# Reshaping a helical minibinder against an HxlR-type protein

A phenylalanine on the target's last helix stands out in this binding site, its ring surrounded by binder side chains. The target is a bacterial HTH hxlR-type domain-containing protein, and the binder is a 76-residue, three-helix minibinder. All structures and outcomes here are computed predictions, and none has been checked at the bench.

Target sequence: MKRKSELPDCPIATTVALIGSKWKLLIIRNLMKRNWRFNELQRSLDGISQKVLTDSLRQLCDDGIVFRKDYRTNPPKVEYGMTDLGKELLQVLKSMEKFGEYYQSL

Starting binder sequence: SEEEERREELRAMFYLIGGFAFTMIEELEESGKDKEDEEELKKLLKELIEAFERGEPEELEEALQRVLEAMQKIAQ

A model of the two together, with the target as the first chain:
């Protein structure tokens, strides 16, 4: 009941608060393409520690941006992916690319 | 190192906040309304780009904050 009251009123500030981290943005970029296992993500994100990846994924899951799916198999299989809410962030990634192209043209 | 991580975080924020500002400027230009807001945001984005190129973390943080605050006011 207090989750929405804990977020900034401005949608831009809310988005910055939710994903305004290098690692969260890189995780989201990868998860937009497909679902990933933890170790695959860690190998893809050069330099990320297990603790930082764990914390980042936990926060993204808590915020409803990412899901974690445990298939409950032997050997264990767990994957992370984008929720429907999380997929709405594709437009944000595109705006970053567009600005990046503009900046590079200067 | 802690300094390298700070620099990478600020770089990520540069593209995130810069992207929001760039999009908002385009919207203001298309609407033809709020010309003062459009010019202020353009000025702040130019200052943000200059701060990013100078590479001083504290200066960049300040420029990021100014752009974010301006966008928040415009969106209200």
């Amino acid at each position: 009941m207090k989750r929405k009251s804990e977020l900034p009123d401005c949608p831009i500030a809310t988005t910055v608060a939710l994903i305004g981290s290098k690692w969260k943005l890189l995780i989201i970029r990868n998860l937009m393409k497909r679902n990933w296992r933890f170790n695959e993500l860690q190998r893809s994100l050069d330099g990320i520690s297990q603790k930082v990846l764990t914390d980042s994924l936990r926060q993204l899951c808590d915020d409803g941006i990412v899901f974690r799916k445990d298939y409950r198999t032997n050997p264990p299989k767990v994957e992370y992916g984008m929720t429907d809410l999380g997929k709405e962030l594709l437009q944000v990634l595109k705006s970053m690319e567009k600005f990046g192209e503009y900046y590079q043209s200067l | 190192s802690e300094e390298e991580e700070r620099r990478e975080e600020l770089r990520a924020m540069f593209y995130l906040i810069g992207g929001f500002a760039f999009t908002m400027i385009e919207e203001l230009e298309e609407s033809g309304k709020d010309k003062e807001d459009e010019e202020e945001l353009k000025k702040l984005l130019k200052e943000l780009i200059e701060a990013f190129e100078r590479g001083e973390p504290e200066e960049l943080e300040e420029a990021l904050q100014r752009v974010l605050e301006a966008m928040q006011k415009i969106a209200q």

That phenylalanine is the target's Phe99. With Tyr102 and Tyr103, it forms an aromatic patch covered by binder helices 1 and 2. Helix 1 also crosses an aliphatic surface around the target's Ile12 and Val16, and meets its Gly20–Ser21 loop and adjoining Lys22. Helix 3 reaches the target near Cys10 and Ile12. Each step mutates the working design, meaning the best one so far, and is compared with it.

## Step 1: methionine 13 to valine

The predicted effect of methionine 13 to valine on binding is neutral. Met13, on binder helix 1, rests against the target's Val16 and Gly20, while the shorter valine reaches only Val16. Simple packing against Gly20 seems to add little. The working design keeps methionine.

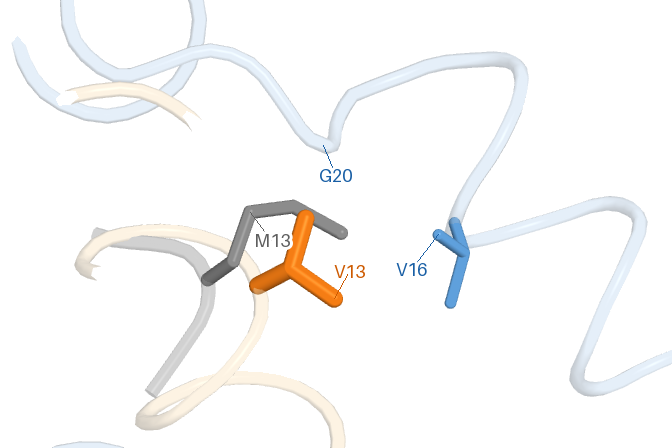
Methionine 13 to valine beside target Val16 and Gly20, with the old side chain gray, the new one orange and target residues blue. The close-ups each come from a single predicted structure, whose polar contacts are dashed; the text follows the consensus of the predictions, so the two can differ.

## Step 2: glutamate 9 to asparagine

If the binder takes on glutamate 9 to asparagine, its engagement with the target is expected to improve. Both versions of this helix 1 residue lie against the target's Ser21 and hydrogen-bond to the backbone of Lys22, though asparagine no longer packs against that lysine. A short, neutral amide, able to donate as well as accept hydrogen bonds, may suit this stretch of backbone better than a carboxylate. Asn9 is carried forward.

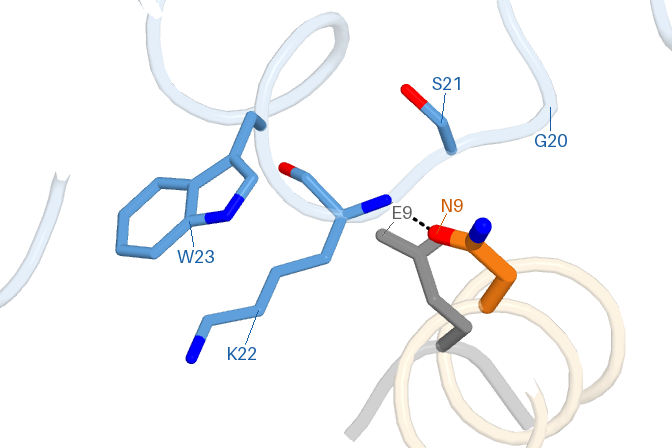
Glutamate 9 to asparagine, with target Gly20, Ser21, Lys22 and Trp23.

## Step 3: glycine 18 to valine

For binding to the target, glycine 18 to valine is predicted to be severely detrimental. Gly18 on helix 1 only grazes the target's Phe99, and the valine variant cannot be placed reliably on the target. My inference is that glycine leaves room for the ring, which a branched side chain would crowd. Glycine stays.

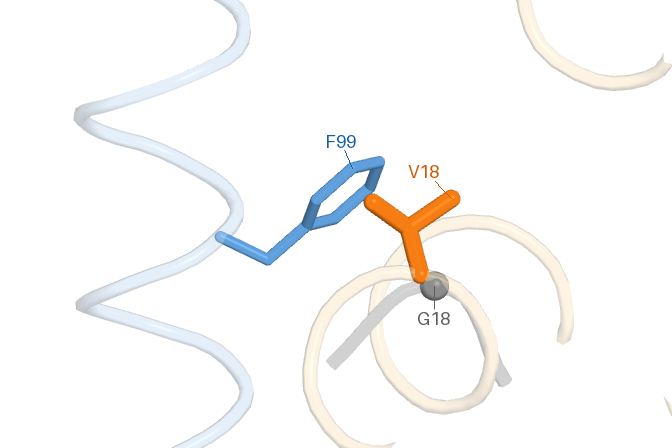
Glycine 18 to valine, laid onto the earlier design's pose beside target Phe99.

## Step 4: glutamate 26 to glutamine

Taken on its own, glutamate 26 to glutamine appears binding-neutral in the model. Glu26 on helix 1 forms a salt bridge with the target's Lys98, whereas the uncharged amide hardly meets it. The ion pair may do little more than repay the cost of taking water away from its charges. Glu26 remains.

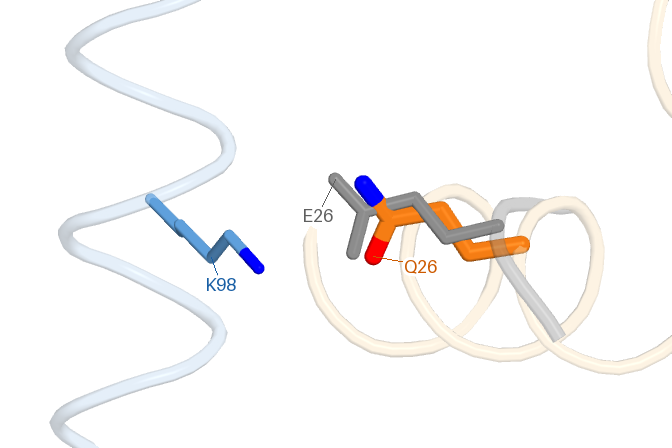
Glutamate 26 to glutamine, with target Lys98.

## Step 5: phenylalanine 20 to methionine

Judged against the working design, the phenylalanine 20 to methionine variant has a predicted hold that is neither firmer nor looser. The ring, on helix 1, spans the target's Ile12, Thr15 and Val92. Methionine retains only Ile12, suggesting that a flexible hydrophobic side chain can serve here despite covering less. Phe20 is kept.

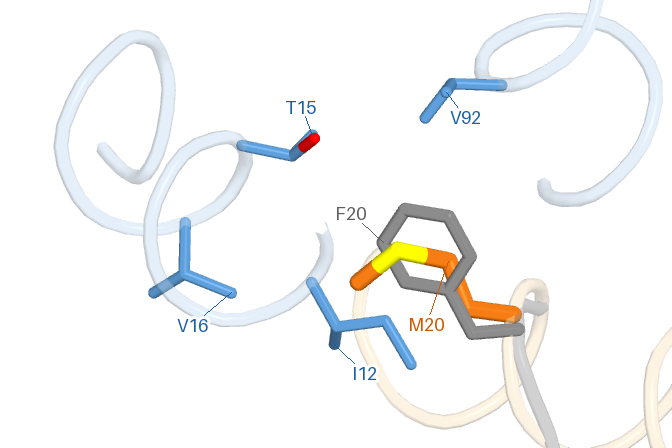
Phenylalanine 20 to methionine, with target Ile12, Thr15, Val16 and Val92.

## Step 6: alanine 12 to serine

The computed effect of alanine 12 to serine on binding is detrimental. In the working design, this helix 1 methyl group tucks against the target's Ser21 and Lys22. Serine trades that packing for a hydrogen bond to the Lys22 backbone, which probably fails to make up for desolvating the hydroxyl and losing the close fit. The mutation is dropped.

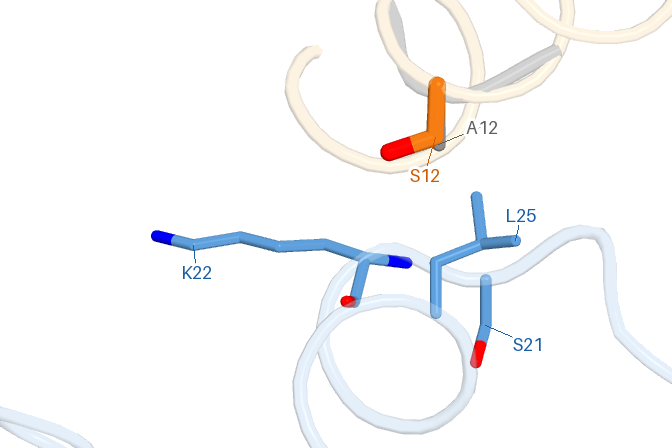
Alanine 12 to serine, with target Ser21, Lys22 and Leu25.

## Step 7: leucine 45 to tryptophan

If the binder takes on leucine 45 to tryptophan, its engagement is expected to be impaired. Leu45 on helix 2 leans on the target's Phe99. Tryptophan keeps that contact and reaches Tyr102, but the binder's Ile49, a turn away, loses touch with the target's Leu106. The bulky indole may wedge the neighboring surfaces apart. Leucine stays.

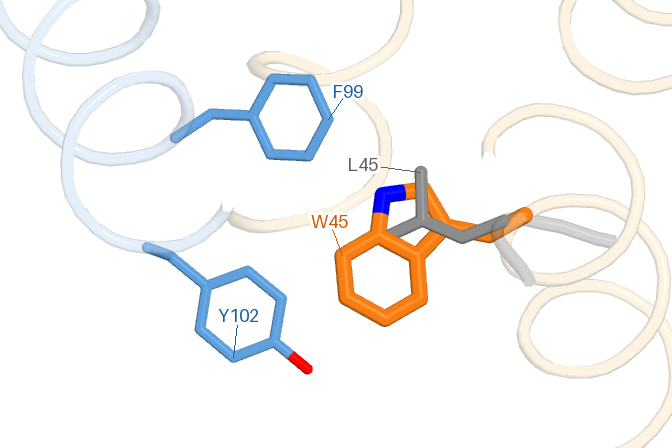
Leucine 45 to tryptophan, with target Phe99 and Tyr102.

## Step 8: phenylalanine 20 to aspartate

For predicted binding, phenylalanine 20 to aspartate is highly detrimental. Where the ring covers the target's Ile12, Thr15 and Val92, aspartate merely brushes Ile12. Along the same helix, the binder's Asn9 and Ala12 lose their packing against target Ser21 and Lys22, respectively. A new hydrogen bond from binder Thr23 to target Ser95 does not compensate. Since methionine is tolerated, the likely trouble is a short, charged group facing a largely nonpolar surface. Phe20 remains.

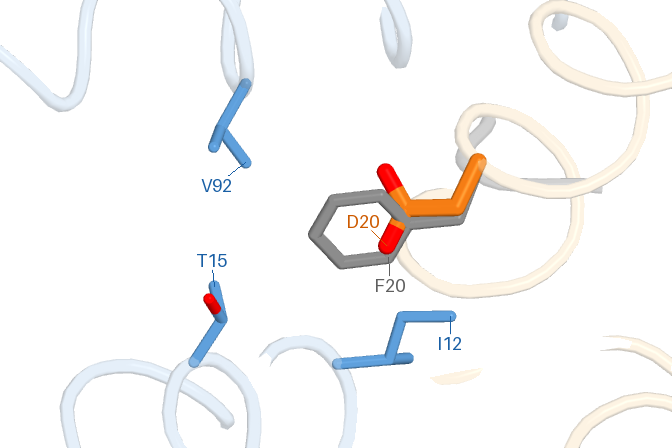
Phenylalanine 20 to aspartate, with target Ile12, Thr15 and Val92.

## Step 9: glutamate 8 to aspartate and glutamine 72 to histidine

Taken together, glutamate 8 to aspartate and glutamine 72 to histidine appear to favor binding in the model. On helix 1, Asp8 preserves glutamate's packing and salt bridge with the target's Lys22. On helix 3, His72 sits against the target's Cys10, just as glutamine does. These unchanged contacts do not explain the gain, and neither mutation can be credited alone. Both enter the working design.

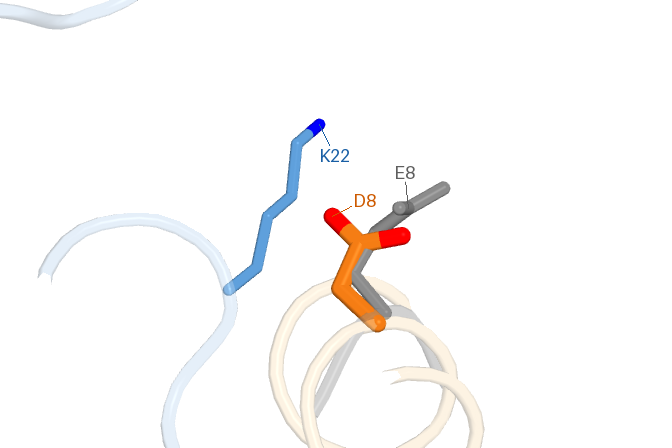
Glutamate 8 to aspartate, with target Lys22.

## Step 10: aspartate 8 to asparagine

Compared with the working design, the aspartate 8 to asparagine variant has a looser predicted hold. Asparagine still lies against the target's Lys22 but cannot form the salt bridge. Because the two side chains are almost the same shape, charge is the likely difference. This contrasts with binder position 26, where losing an ion pair has no evident cost. Asp8 is retained.

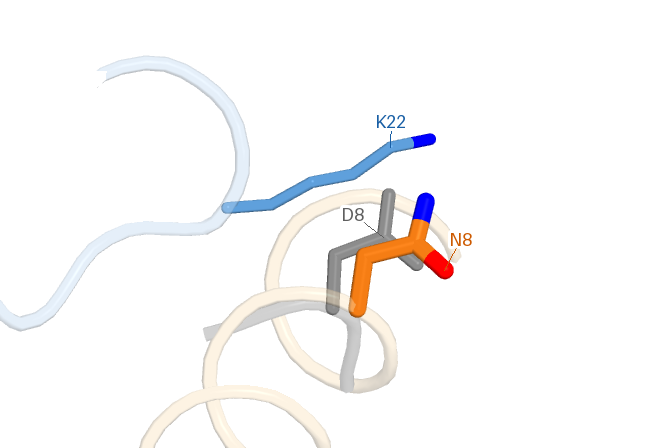
Aspartate 8 to asparagine, with target Lys22.

## Step 11: phenylalanine 20 to methionine and leucine 68 to methionine

The modelled effect of combining phenylalanine 20 to methionine with leucine 68 to methionine is neutral. Met20 again keeps the target's Ile12 while giving up Thr15 and Val92. On helix 3, Met68 settles against Ile12, which leucine only skims. That added packing brings the pair no net advantage, and neither mutation is kept.

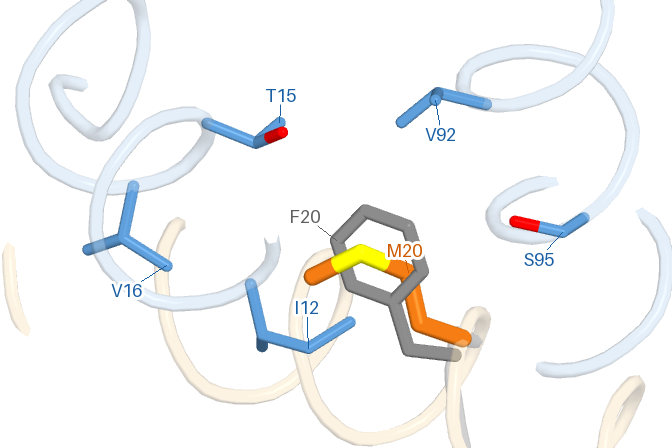
Phenylalanine 20 to methionine, with target Ile12, Thr15, Val16, Val92 and Ser95.

## Step 12: phenylalanine 20 to methionine

If the binder takes on phenylalanine 20 to methionine alone, now alongside Asp8 and His72, its engagement is expected to be preserved. Contact once more narrows from the target's Ile12, Thr15 and Val92 to just Ile12. The agreement with step 5 suggests that hydrophobicity matters more here than aromaticity. The working design is unchanged.

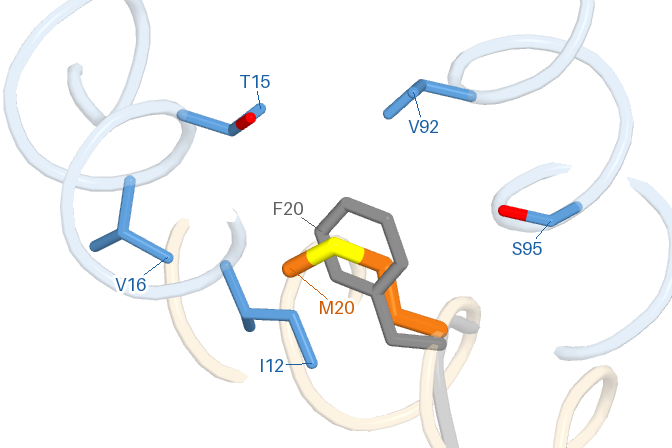
Phenylalanine 20 to methionine amid target Ile12, Thr15, Val16, Val92 and Ser95.

## Step 13: leucine 45 to isoleucine

For binding to the target, leucine 45 to isoleucine is computed to be neutral. Isoleucine branches closer to the backbone, and leucine's packing against the target's Phe99 fades to a glancing touch. The binder's Tyr15 also loses contact with target Phe99 and Tyr103, as does binder Ala12 with target Ser21. The contacts do not explain why this costs so little, though position 45 seems to accept a loose fit more readily than tryptophan's bulk. Leu45 stays.

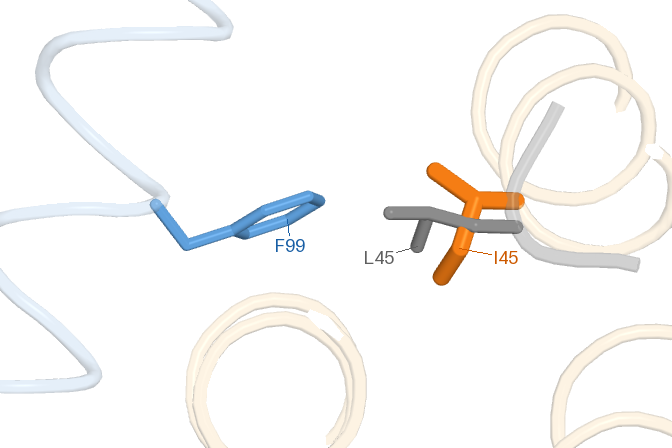
Leucine 45 to isoleucine, with target Phe99.

## Step 14: arginine 7 to glutamate and asparagine 9 to glutamate

As a pair, arginine 7 to glutamate and asparagine 9 to glutamate appear to disfavor binding in the model. Position 7 on helix 1 makes no persistent target contact in either form. Glu9 gives up asparagine's packing against the target's Ser21 and its hydrogen bond to the Lys22 backbone, and only grazes Gly20. That loss is a plausible cause, consistent with step 2, but the charge reversal at position 7 could contribute. Both mutations are discarded.

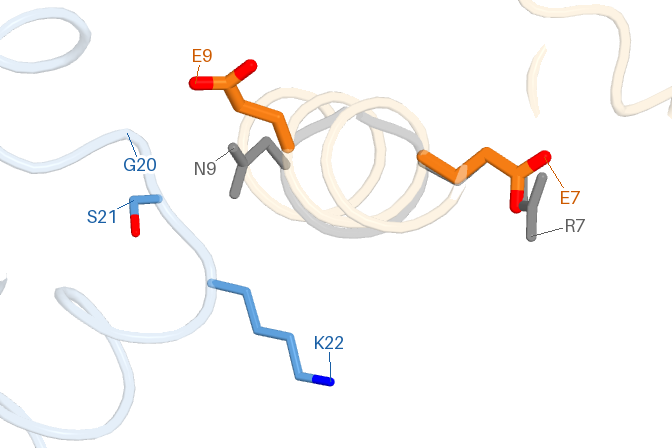
Arginine 7 to glutamate and asparagine 9 to glutamate, with target Gly20, Ser21 and Lys22.

## Step 15: glutamate 53 to lysine

Set against the working design, the glutamate 53 to lysine variant is predicted to hold the target about as firmly. Glu53 on helix 2 both packs against and hydrogen-bonds to the target's Tyr103. Lysine keeps only the packing, and the binder's Tyr15 loses its contact with Tyr103. Neither the hydrogen bond nor the sign of the charge seems critical here. Glu53 remains.

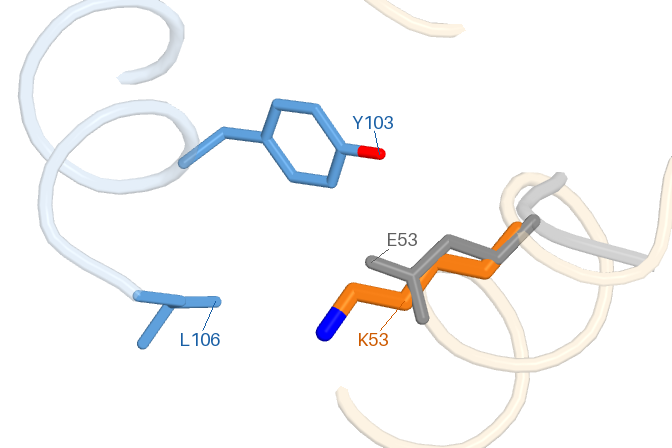
Glutamate 53 to lysine, with target Tyr103 and Leu106.

## Step 16: asparagine 9 to leucine and phenylalanine 14 to valine

The predicted effect of asparagine 9 to leucine with phenylalanine 14 to valine is strongly detrimental. No dependable binding arrangement emerges, so we can reason only from the old contacts. Leucine's side chain cannot reproduce the hydrogen bond to the target's Lys22 backbone, and valine probably cannot reach from helix 1 across the target's Phe99 and Tyr103 as Phe14 does. Either loss, or both, could be responsible. Neither mutation is carried forward.

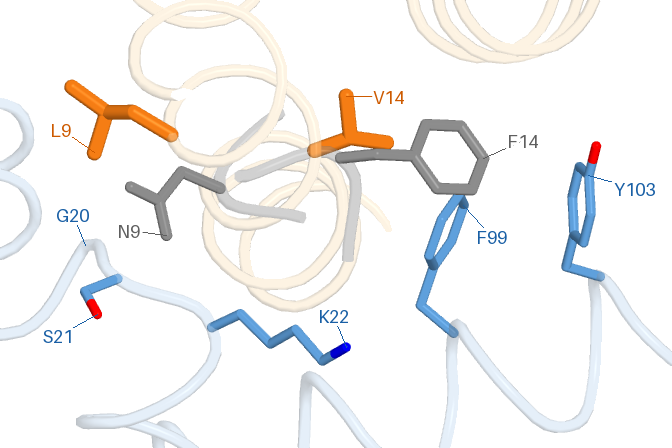
Asparagine 9 to leucine and phenylalanine 14 to valine, with target Gly20, Ser21, Lys22, Phe99 and Tyr103.

## Step 17: methionine 13 to glutamine

If the binder takes on methionine 13 to glutamine, its engagement is expected to be enhanced. In the working design, Met13 now rests only against the target's Val16. Glutamine keeps that contact, packs against Gly20 and hydrogen-bonds to its backbone, although binder Tyr15 loses contact with target Tyr103. Since losing Gly20 packing makes little difference with valine, the hydrogen bond is the likelier source of the gain. Gln13 is adopted.

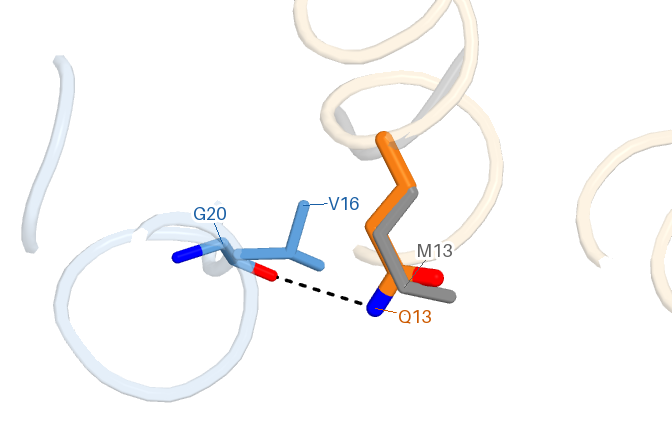
Methionine 13 to glutamine, with target Val16 and Gly20.

## The final design

The best design overall comes from step 17. It carries glutamate 8 to aspartate, glutamate 9 to asparagine, methionine 13 to glutamine and glutamine 72 to histidine. Its predicted binding is far better than the starting binder's, and its interface is modelled with confidence.

Final binder sequence: SEEEERRDNLRAQFYLIGGFAFTMIEELEESGKDKEDEEELKKLLKELIEAFERGEPEELEEALQRVLEAMHKIAQ

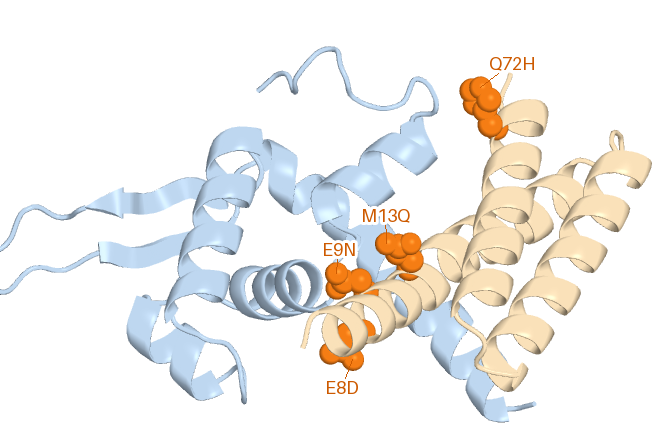
The whole final complex, with the target pale blue, the binder pale orange and side chains that differ from the start as orange spheres.

## What this target wants from a binder

Around the target's Gly20, Ser21 and Lys22, the predictions favor well-placed polar groups: aspartate at binder position 8 to pair with the lysine, and asparagine at 9 and glutamine at 13 to hydrogen-bond to the backbone. At position 12 they prefer alanine to serine, so an extra hydrogen bond is not automatically a gain.

Over the target's Phe99 and Tyr103, the favored design has glycine at binder position 18 and a medium-sized aliphatic residue at 45. It also keeps Phe14, whose role is never isolated, and Tyr15, Phe22, Ile49 and Phe52, which are never varied. Facing the target's Ile12, binder position 20 is predicted to need a sizeable hydrophobic side chain, with phenylalanine and methionine both serving. The binder's His72 is supported only in combination with Asp8, while positions 26 and 53 tolerate the changes of charge tried.

The predictions argue most strongly against valine at binder position 18, aspartate at 20, and replacing Asn9 and Phe14 together with leucine and valine. They also disfavor tryptophan's bulk at 45 and removing the negative charge at 8.